Mutations in a nanobody designed against a TFIIB-type zinc ribbon-containing protein

The target is a TFIIB-type zinc ribbon-containing protein from Methanomicrobia, with the sequence: MEEDFSIEPDEKMIKVCPVCGNSDLYYEAGGYMGMVYHCKNCGYIGSLVVEANEEMIKKIKEDYRSEKDKKNE

The starting nanobody, numbered sequentially along its chain, is: EVQLVESGGGLVQPGGSLRLSCAASGGTFYSSPYGWFRQAPGKEREFVAAIRGSAGIQAYADSVKGRFTISADNSKNTAYLQMNSLKPEDTAVYYCAKIGAGGDNDWGQGTLVTVSS

Folding the sequences together gives this model.
């Protein structure tokens, strides 16, 4: 390993759902109520998306699963 | 079900600062996304800032980036919005929300912020 791994994981950010952390988002074209994203995984609808690295995404997904399991009890 | 209570609104001169608070009760705080939204008269409610404490994530609307800072105190189940370098266009009712799946947000009652000479 010739190179020190000084690359921060957060430099590799992708857009994900703020609720469930899934990246399977689509943008609603032609909406007169503004620009909105839809999450195909959890049904989130809104203008907010989160730019997150792998660590952040993992944490969002863990939190979502935990909250979902509590609601399904 | 979460209950949200906003406070800290008021009248401030341009260039001034305010700190808004959002106290959450009856729900999860640390592991849930919370945000601030605002609605000016005659306008649609717009996103301002969001935080997810468990993941260390903060997000901001472009119009407030660099001027507003969202934070949280998990021991008090409270989110804060520090608003600096306020402009007249920041005048709005500011709402705290727990951001939910399917667009099913829990909203507070709002706190009025007026930025005027």
């Amino acid at each position: 390993m010739e190179e020190d791994f000084s690359i921060e994981p957060d430099e590799k950010m992708i857009k994900v759902c703020p609720v469930c952390g899934n990246s399977d988002l689509y943008y609603e074209a032609g909406g007169y109520m503004g620009m909105v994203y839809h999450c195909k995984n959890c049904g989130y609808i809104g203008s907010l998306v989160v730019e997150a690295n792998e660590e952040m995404i993992k944490k969002i997904k863990e939190d979502y699963r935990s909250e979902k399991d509590k609601k399904n009890e | 079900e979460v209950q949200l209570v906003e406070s800290g609104g008021g009248l401030v001169q341009p260039g001034g600062s305010l700190r808004l608070s959002c106290a959450a009760s009856g729900g999860t705080f640390y592991s849930s996304p919370y945000g601030w939204f605002r609605q000016a008269p005659g306008k649609e409610r717009e996103f301002v800032a969001a935080i997810r404490g468990s993941a260390g994530i903060q997000a901001y609307a472009d119009s407030v980036k660099g001027r507003f800072t969202i934070s949280a105190d998990n021991s008090k189940n409270t989110a804060y919005l520090q608003m600096n370098s306020l402009k007249p266009e920041d005048t709005a009712v500011y709402y705290c929300a727990k951001i939910g799946a399917g667009g099913d947000n829990d909203w507070g009652q709002g706190t009025l912020v007026t930025v005027s000479s």

All structures and effects on binding described here are computed, and none has been measured experimentally.

The first mutant, S31G/S32V/G102W, ranks lower than the starting nanobody. It removes two hydroxyl groups from CDR1 and puts a bulky ring in place of a CDR3 glycine. Neither sequence can be placed reliably on the target, so contacts cannot explain the difference. The starting design remains the parent sequence, the best so far and the basis for the next mutant.

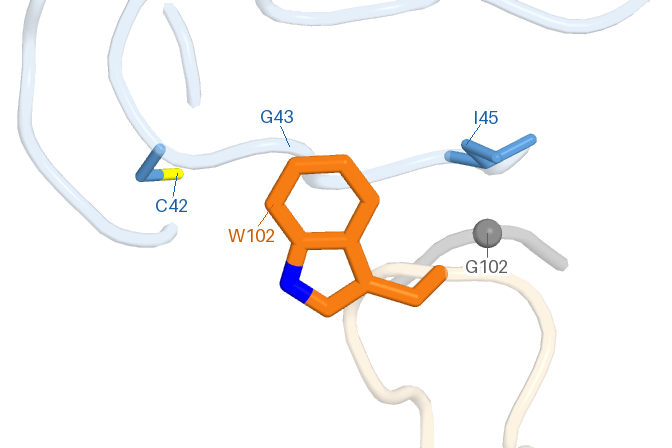
G102W near target C42, G43 and I45, with the old binder superimposed on the new pose, the old residue in gray, the new one in orange and the target in blue. The close-ups each come from a single predicted structure, whose polar contacts are dashed; the text counts only contacts that most of the models share.

S54G/I99S is computed to be unfavorable and is dropped. It strips a side chain from CDR2 and makes a hydrophobic CDR3 position small and polar. The binding mode is still uncertain, leaving no structural basis for blaming either mutation.

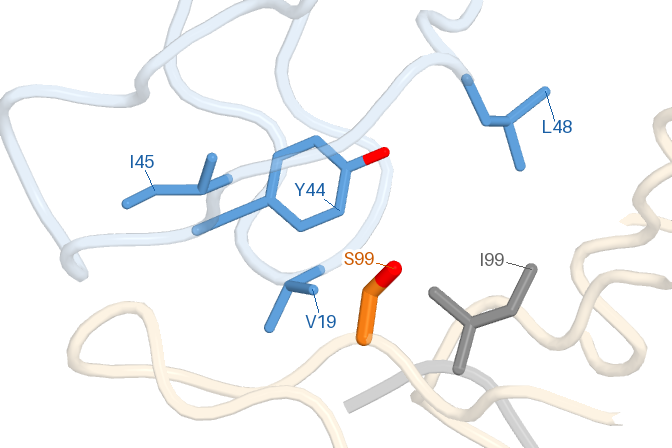
I99S with target V19, Y44, I45 and L48.

N105Y leaves the ranking about where it was. An aromatic ring in CDR3 offers more surface to bury than the amide it replaces, but the nanobody still finds no well-defined position on the target. The parent sequence is unchanged.

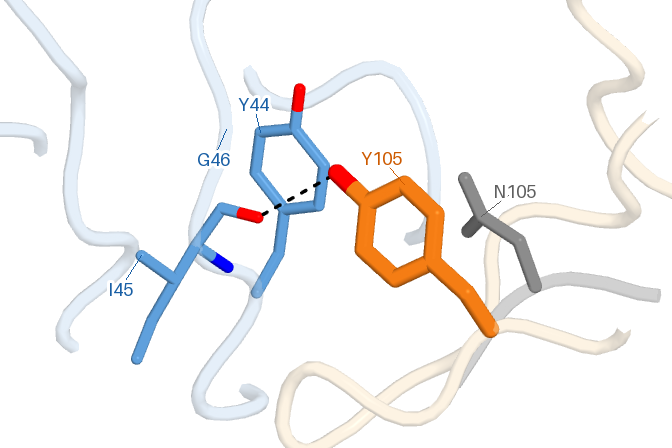
N105Y with target Y44, I45 and G46.

The CDR2 mutant R52K/A55L/Q58T ranks higher and becomes the parent sequence. A defined complex now emerges, in which binder K52 forms a salt bridge with target D63 and binder L55 lies against the helical target residues M56, K59 and I60. Binder T58 makes no lasting contact. Leucine can reach methionine, isoleucine and the aliphatic stem of lysine more readily than alanine, so a hydrophobic anchor beside a charge pair plausibly settles the loop. The three contributions cannot be separated, however.

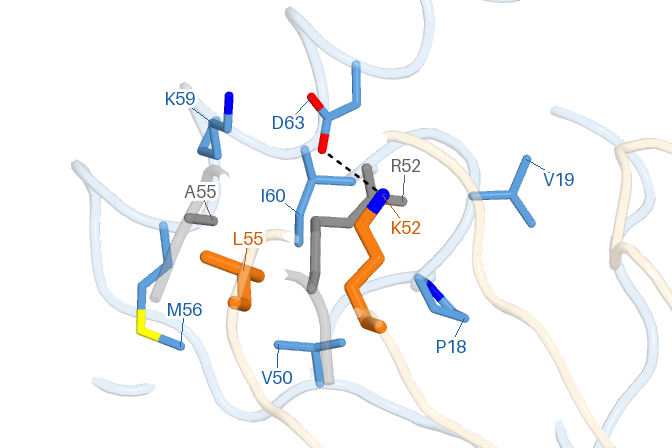
R52K and A55L with target P18, V19, V50, M56, K59, I60 and D63.

I57S/G103N is predicted to be advantageous, and both mutations are kept. In CDR2, binder I57 rests on target V50 and M56, whereas serine only grazes target L48, V49 and V50. In CDR3, binder G103 makes a backbone hydrogen bond with target G43, while the asparagine instead leans on target I45. Elsewhere, binder P33 meets target V19 and binder K52 bonds to the backbone of target P18, although the hydrogen bonds from binder T28 to target E67 and from binder G102 to target G43 disappear. The benefit may come from a reseating of the loops, since it arrives despite reduced packing at binder position 57.

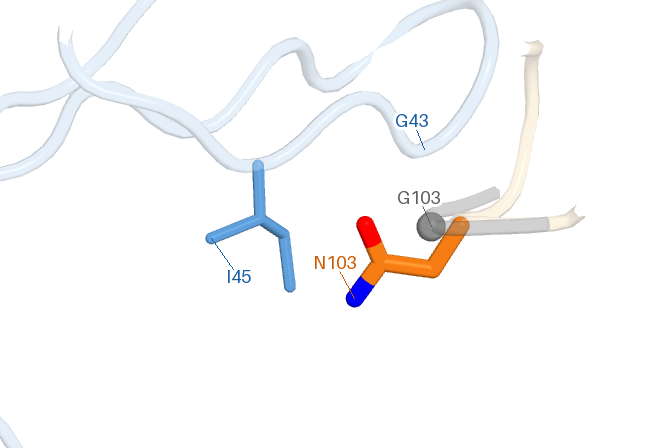
G103N with target G43 and I45.

With S31T/G102E, the ranking hardly moves and the parent sequence stays. Like serine, threonine at CDR1 position 31 sits against target D63 and E67 and hydrogen bonds to E67, as expected when the hydroxyl is conserved. Glutamate at CDR3 position 102 retains the glycine's backbone hydrogen bond with target C42, an interaction that needs no particular side chain.

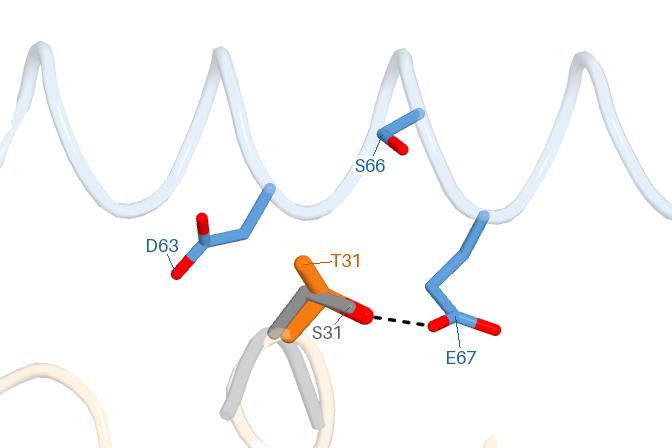
S31T, from the S31T/G102E mutant, with target D63, S66 and E67.

S31T/G102N is predicted to be tolerated, without displacing the parent sequence. Binder T31 again reproduces the serine's contacts, and binder N102 keeps the backbone bond to target C42. Neighboring binder N103 gains a backbone hydrogen bond with target G43, but this brings no clear advantage.

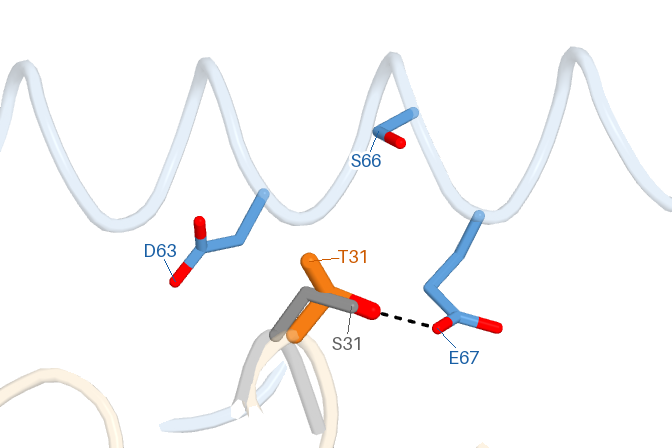
S31T, from the S31T/G102N mutant, with target D63, S66 and E67.

The CDR3 mutant I99N/D104P is predicted to be damaging and is discarded. Binder I99 lies on target Y44, whereas the polar asparagine only brushes target V19, Y44 and I45. Proline cannot replace the salt bridge between binder D104 and target K71, and it also restricts the backbone. The nanobody shifts, picking up contacts with target P18, Y44 and V50 through other residues. In exchange, binder S32 loses its hydrogen bond to target E67, binder K52 its salt bridge with target D63, and binder L55 its contact with target M56. Either CDR3 interaction may therefore help hold the other loops in register.

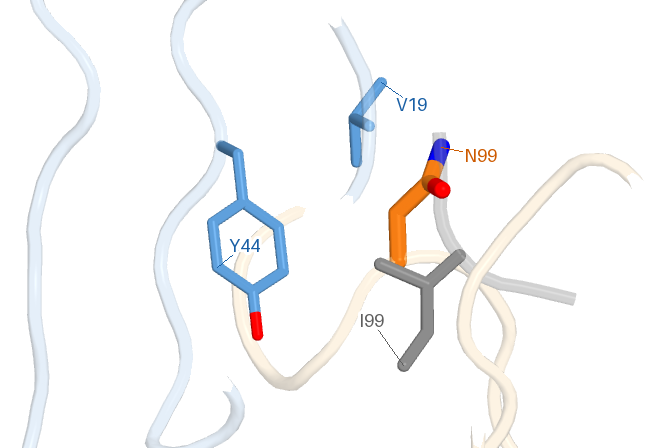
I99N with target V19 and Y44.

G53V/G102N is computed to be favorable and is adopted as the parent sequence. Neither glycine nor valine at CDR2 position 53 touches the target persistently, and binder position 102 keeps its backbone bond with target C42. The gains lie elsewhere: binder T28 recovers its hydrogen bond to target E67, and binder K52 settles against target P18 and I60. Because G102N made little difference alongside S31T, valine may be the cause, perhaps by stiffening CDR2 next to the lysine, but no mutant tests it alone.

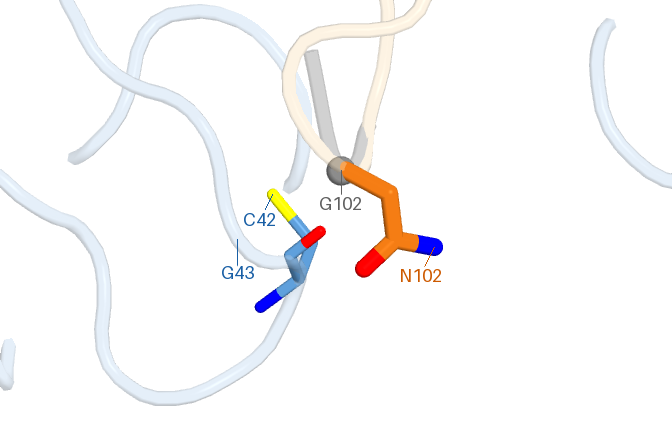
G102N with target C42 and G43.

K98R ranks lower, so lysine is retained at the base of CDR3. Binder K98 forms a salt bridge with target E67, whereas arginine loses it and sits near the like-charged target K71. Binder S31 also loses its hydrogen bond to target E67, and the contacts of binder T28 with target K70 and binder K52 with target P18 lapse. With opposite charges one helical turn apart on the target, the longer side chain probably carries its charge to the wrong place. Conserving the sign of a charge is evidently not enough here.

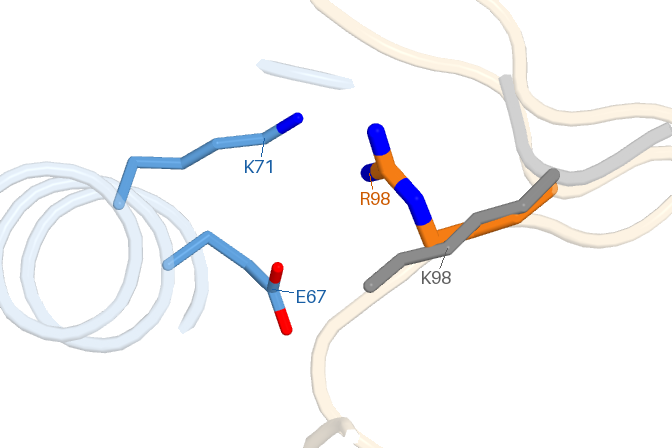
K98R with target E67 and K71.

For A59W/N102H the computed effect is unfavorable, and neither mutation is carried forward. Tryptophan extends the contact of CDR2 position 59 from target L48 to V50 as well. Histidine in CDR3 makes backbone bonds with target C42 and G43 and a further hydrogen bond to the C42 backbone, while binder framework residue E44 reaches target M33. However, binder Y30 leaves target K59, and binder S31 loses both its packing and its hydrogen bond with target E67. The larger side chains may buy local contacts at the cost of drawing CDR1 off the helix.

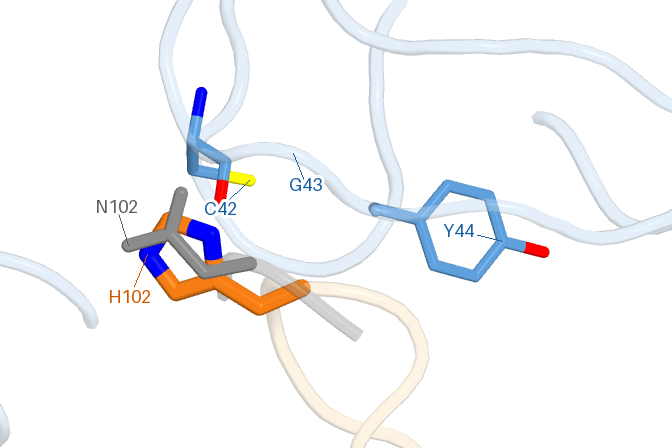
N102H with target C42, G43 and Y44.

K52L/N103S ranks far lower than the parent sequence and is set aside. Binder K52 pairs with target D63, hydrogen bonds to the backbone of target P18 and lies along target P18, V50 and I60. Leucine, having no amino group, keeps only the I60 contact. In the parent sequence, binder N103 has a backbone bond with target G43 and rests on I45, but serine makes only glancing contact with that strand. CDR1 also loosens from target E67 and K70. Losing a lysine that links a target loop to the helix is a likely cause, although the serine may share responsibility.

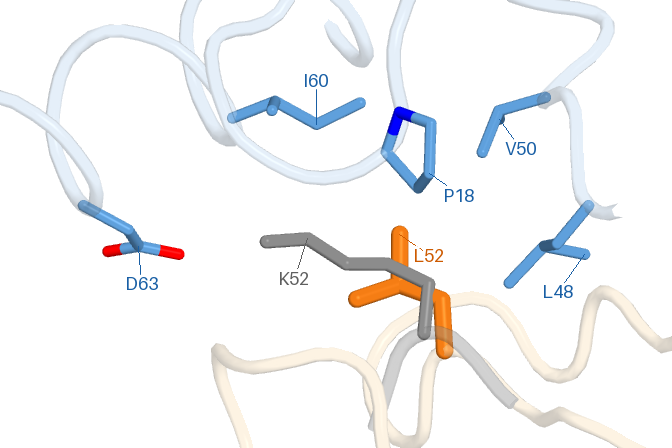
K52L with target P18, L48, V50, I60 and D63.

S31T/N105Y ranks higher, giving a new parent sequence. Binder T31 preserves the serine's contacts with target D63 and E67. Binder N105 has no regular partner, but tyrosine reaches target M35 and hydrogen bonds to the backbone of target I45. Binder T28 gains packing against target E67, and in the framework, binder F37 meets target M33 as binder E44 leaves target Y32. S31T made little difference in two earlier combinations, which points to the tyrosine without isolating it. N105Y alone did little for the starting design, suggesting that its value depends on an already established binding mode.

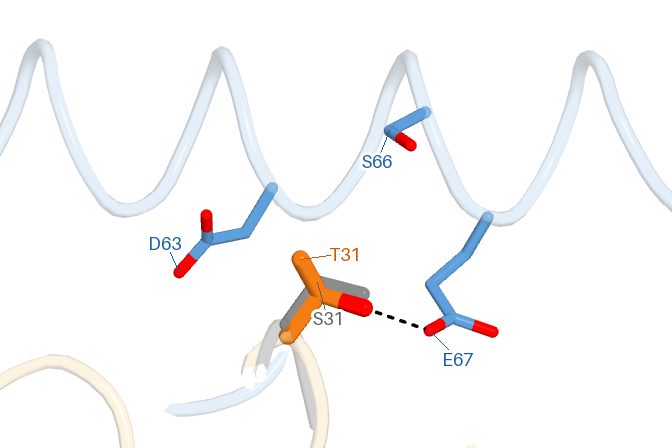
S31T, from the S31T/N105Y mutant, with target D63, S66 and E67.

The single CDR1 mutation P33V is predicted to be advantageous and joins the parent sequence. The proline touches target P18 and V19, and the valine only P18, while binder K52 trades packing against target P18 for packing against D63. These contacts do not explain the gain. One possibility is that valine relieves proline's backbone constraint while remaining small and nonpolar.

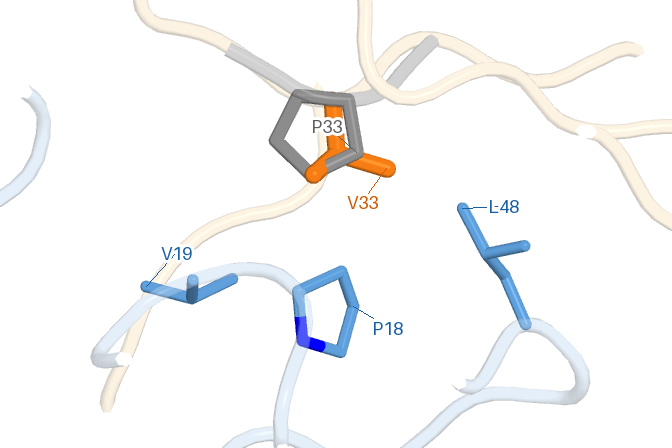
P33V with target P18, V19 and L48.

L55S/A59Q/D104G is predicted to be severely damaging, and the parent sequence stands. Serine at binder position 55 gives up the leucine's seat on target M56, K59 and I60 and merely skims target V50. Glutamine at binder position 59 adds target S47 to the existing L48 contact, while glycine at 104 abolishes the salt bridge with target K71. Binder K52 gains contacts with target P18 and V50, but binder T28, Y30 and T31 lose packing against target K70, K59 and E67, respectively. Removing anchors at both ends of this helical stretch probably unseats CDR1 between them.

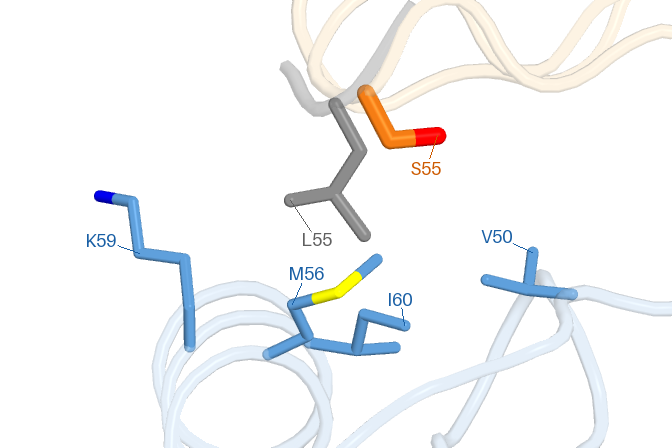
L55S with target V50, M56, K59 and I60.

Y30F/L55H/S57D also ranks much lower and is not kept. Binder Y30 lies against target K59, but phenylalanine, lacking only the hydroxyl, holds no contact. Histidine at binder position 55 still touches target M56 and I60 but loses K59. Aspartate at 57 stays against target V50, placing a charge beside a nonpolar side chain. Although binder K52 regains target P18, binder T31 and S32 lose interactions with target E67 and binder T28 leaves K70. Greater polarity on this hydrophobic patch and a weaker grip on target K59 are both plausible causes.

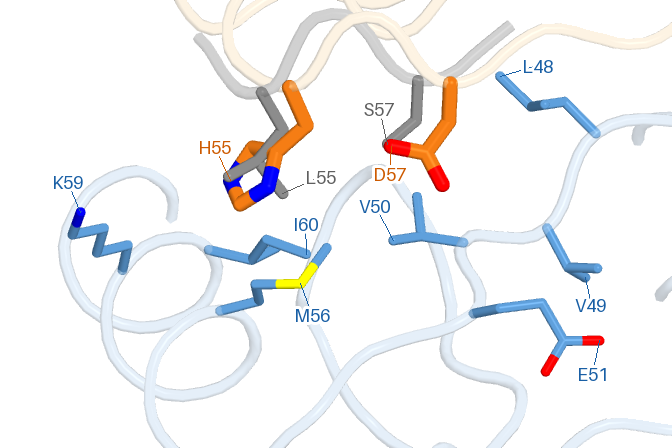
L55H and S57D with target L48, V49, V50, E51, M56, K59 and I60.

Y30K/I99W is computed to be strongly unfavorable, leaving the parent sequence in place. Lysine in CDR1 loses the tyrosine's contact with target K59, which would tend to repel it. Tryptophan in CDR3 touches target V19 and G43 in addition to the isoleucine's partner, Y44. Yet binder A101 loses target C42, and binder N102 loses its backbone bonds with target C42 and G43. The large ring may wedge CDR3 away from the strand, though its effect cannot be separated from that of Y30K.

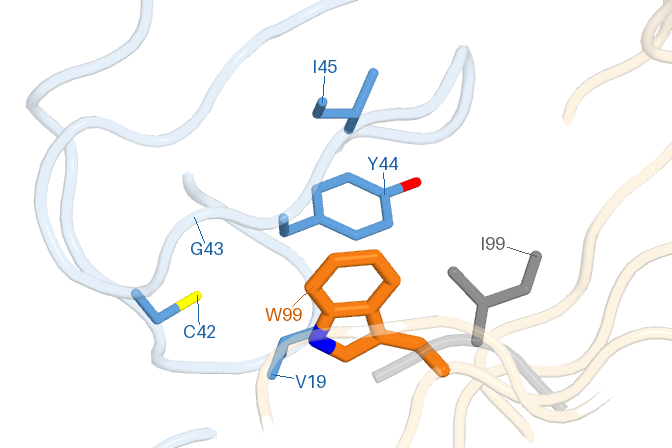
I99W with target V19, C42, G43, Y44 and I45.

A101P is predicted to be tolerated, ranking about level with the parent sequence, and is not adopted. Alanine at this CDR3 position touches target C42, and proline also reaches target V19 and Y64. The site appears to have room for the ring, but the additional contact earns no clear benefit.

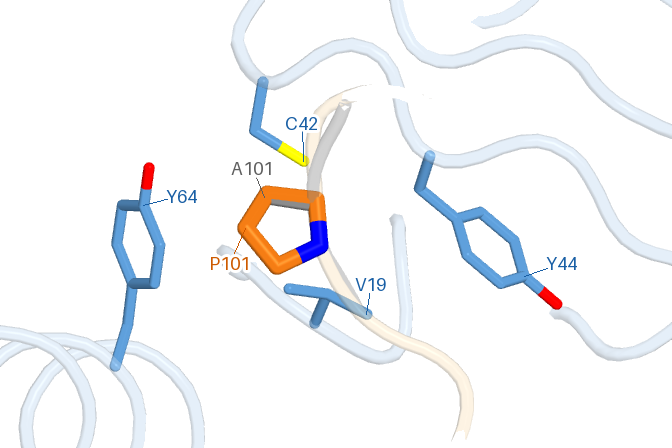
A101P with target V19, C42, Y44 and Y64.

The best design overall carries S31T/P33V/R52K/G53V/A55L/I57S/Q58T/G102N/G103N/N105Y. It ranks far higher than the starting nanobody and has a confidently predicted interface. Its sequence is: EVQLVESGGGLVQPGGSLRLSCAASGGTFYTSVYGWFRQAPGKEREFVAAIKVSLGSTAYADSVKGRFTISADNSKNTAYLQMNSLKPEDTAVYYCAKIGANNDYDWGQGTLVTVSS

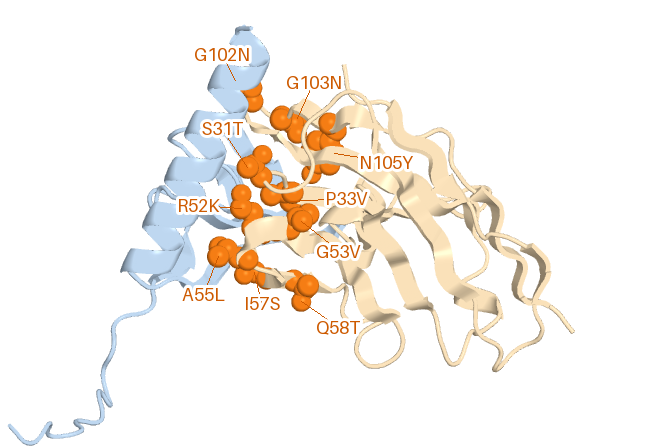
The final complex, with the target in pale blue, the binder in pale orange and side chains that differ from the start as orange spheres.

The predictions favor a binder that holds the target's helical face and its C42 to I45 segment together. On the helix, they favor leucine at binder position 55 against target M56, K59 and I60, with binder Y30 also on target K59. The charged residues further along are matched by binder K52 for target D63, binder K98 for target E67 and binder D104 for target K71. Small hydroxyl-bearing residues complete this face, with binder T28, T31 and S32 bonding to target E67 and binder S54 to target D63.

Along the strand, the favored arrangement is a medium-sized hydrophobic residue, binder I99, on target Y44, backbone pairing of binder N102 and N103 with target C42 and G43, and binder Y105 bonding to the backbone of target I45. Binder position 102 accepts glycine, glutamate or asparagine, and position 101 alanine or proline. Valine is preferred to proline at binder position 33, beside target P18, and the small binder residues S57 and A59 suffice against target V50 and L48.

The predictions argue directly against arginine at binder position 98. From combined mutations, they also argue against removing the charges at binder positions 52 and 104, polar residues at 55 or 99, replacing Y30, and tryptophan at 59 or 99. Added contact is not favored when it comes at the expense of the CDR1 interactions with target E67 or the backbone pairing of CDR3.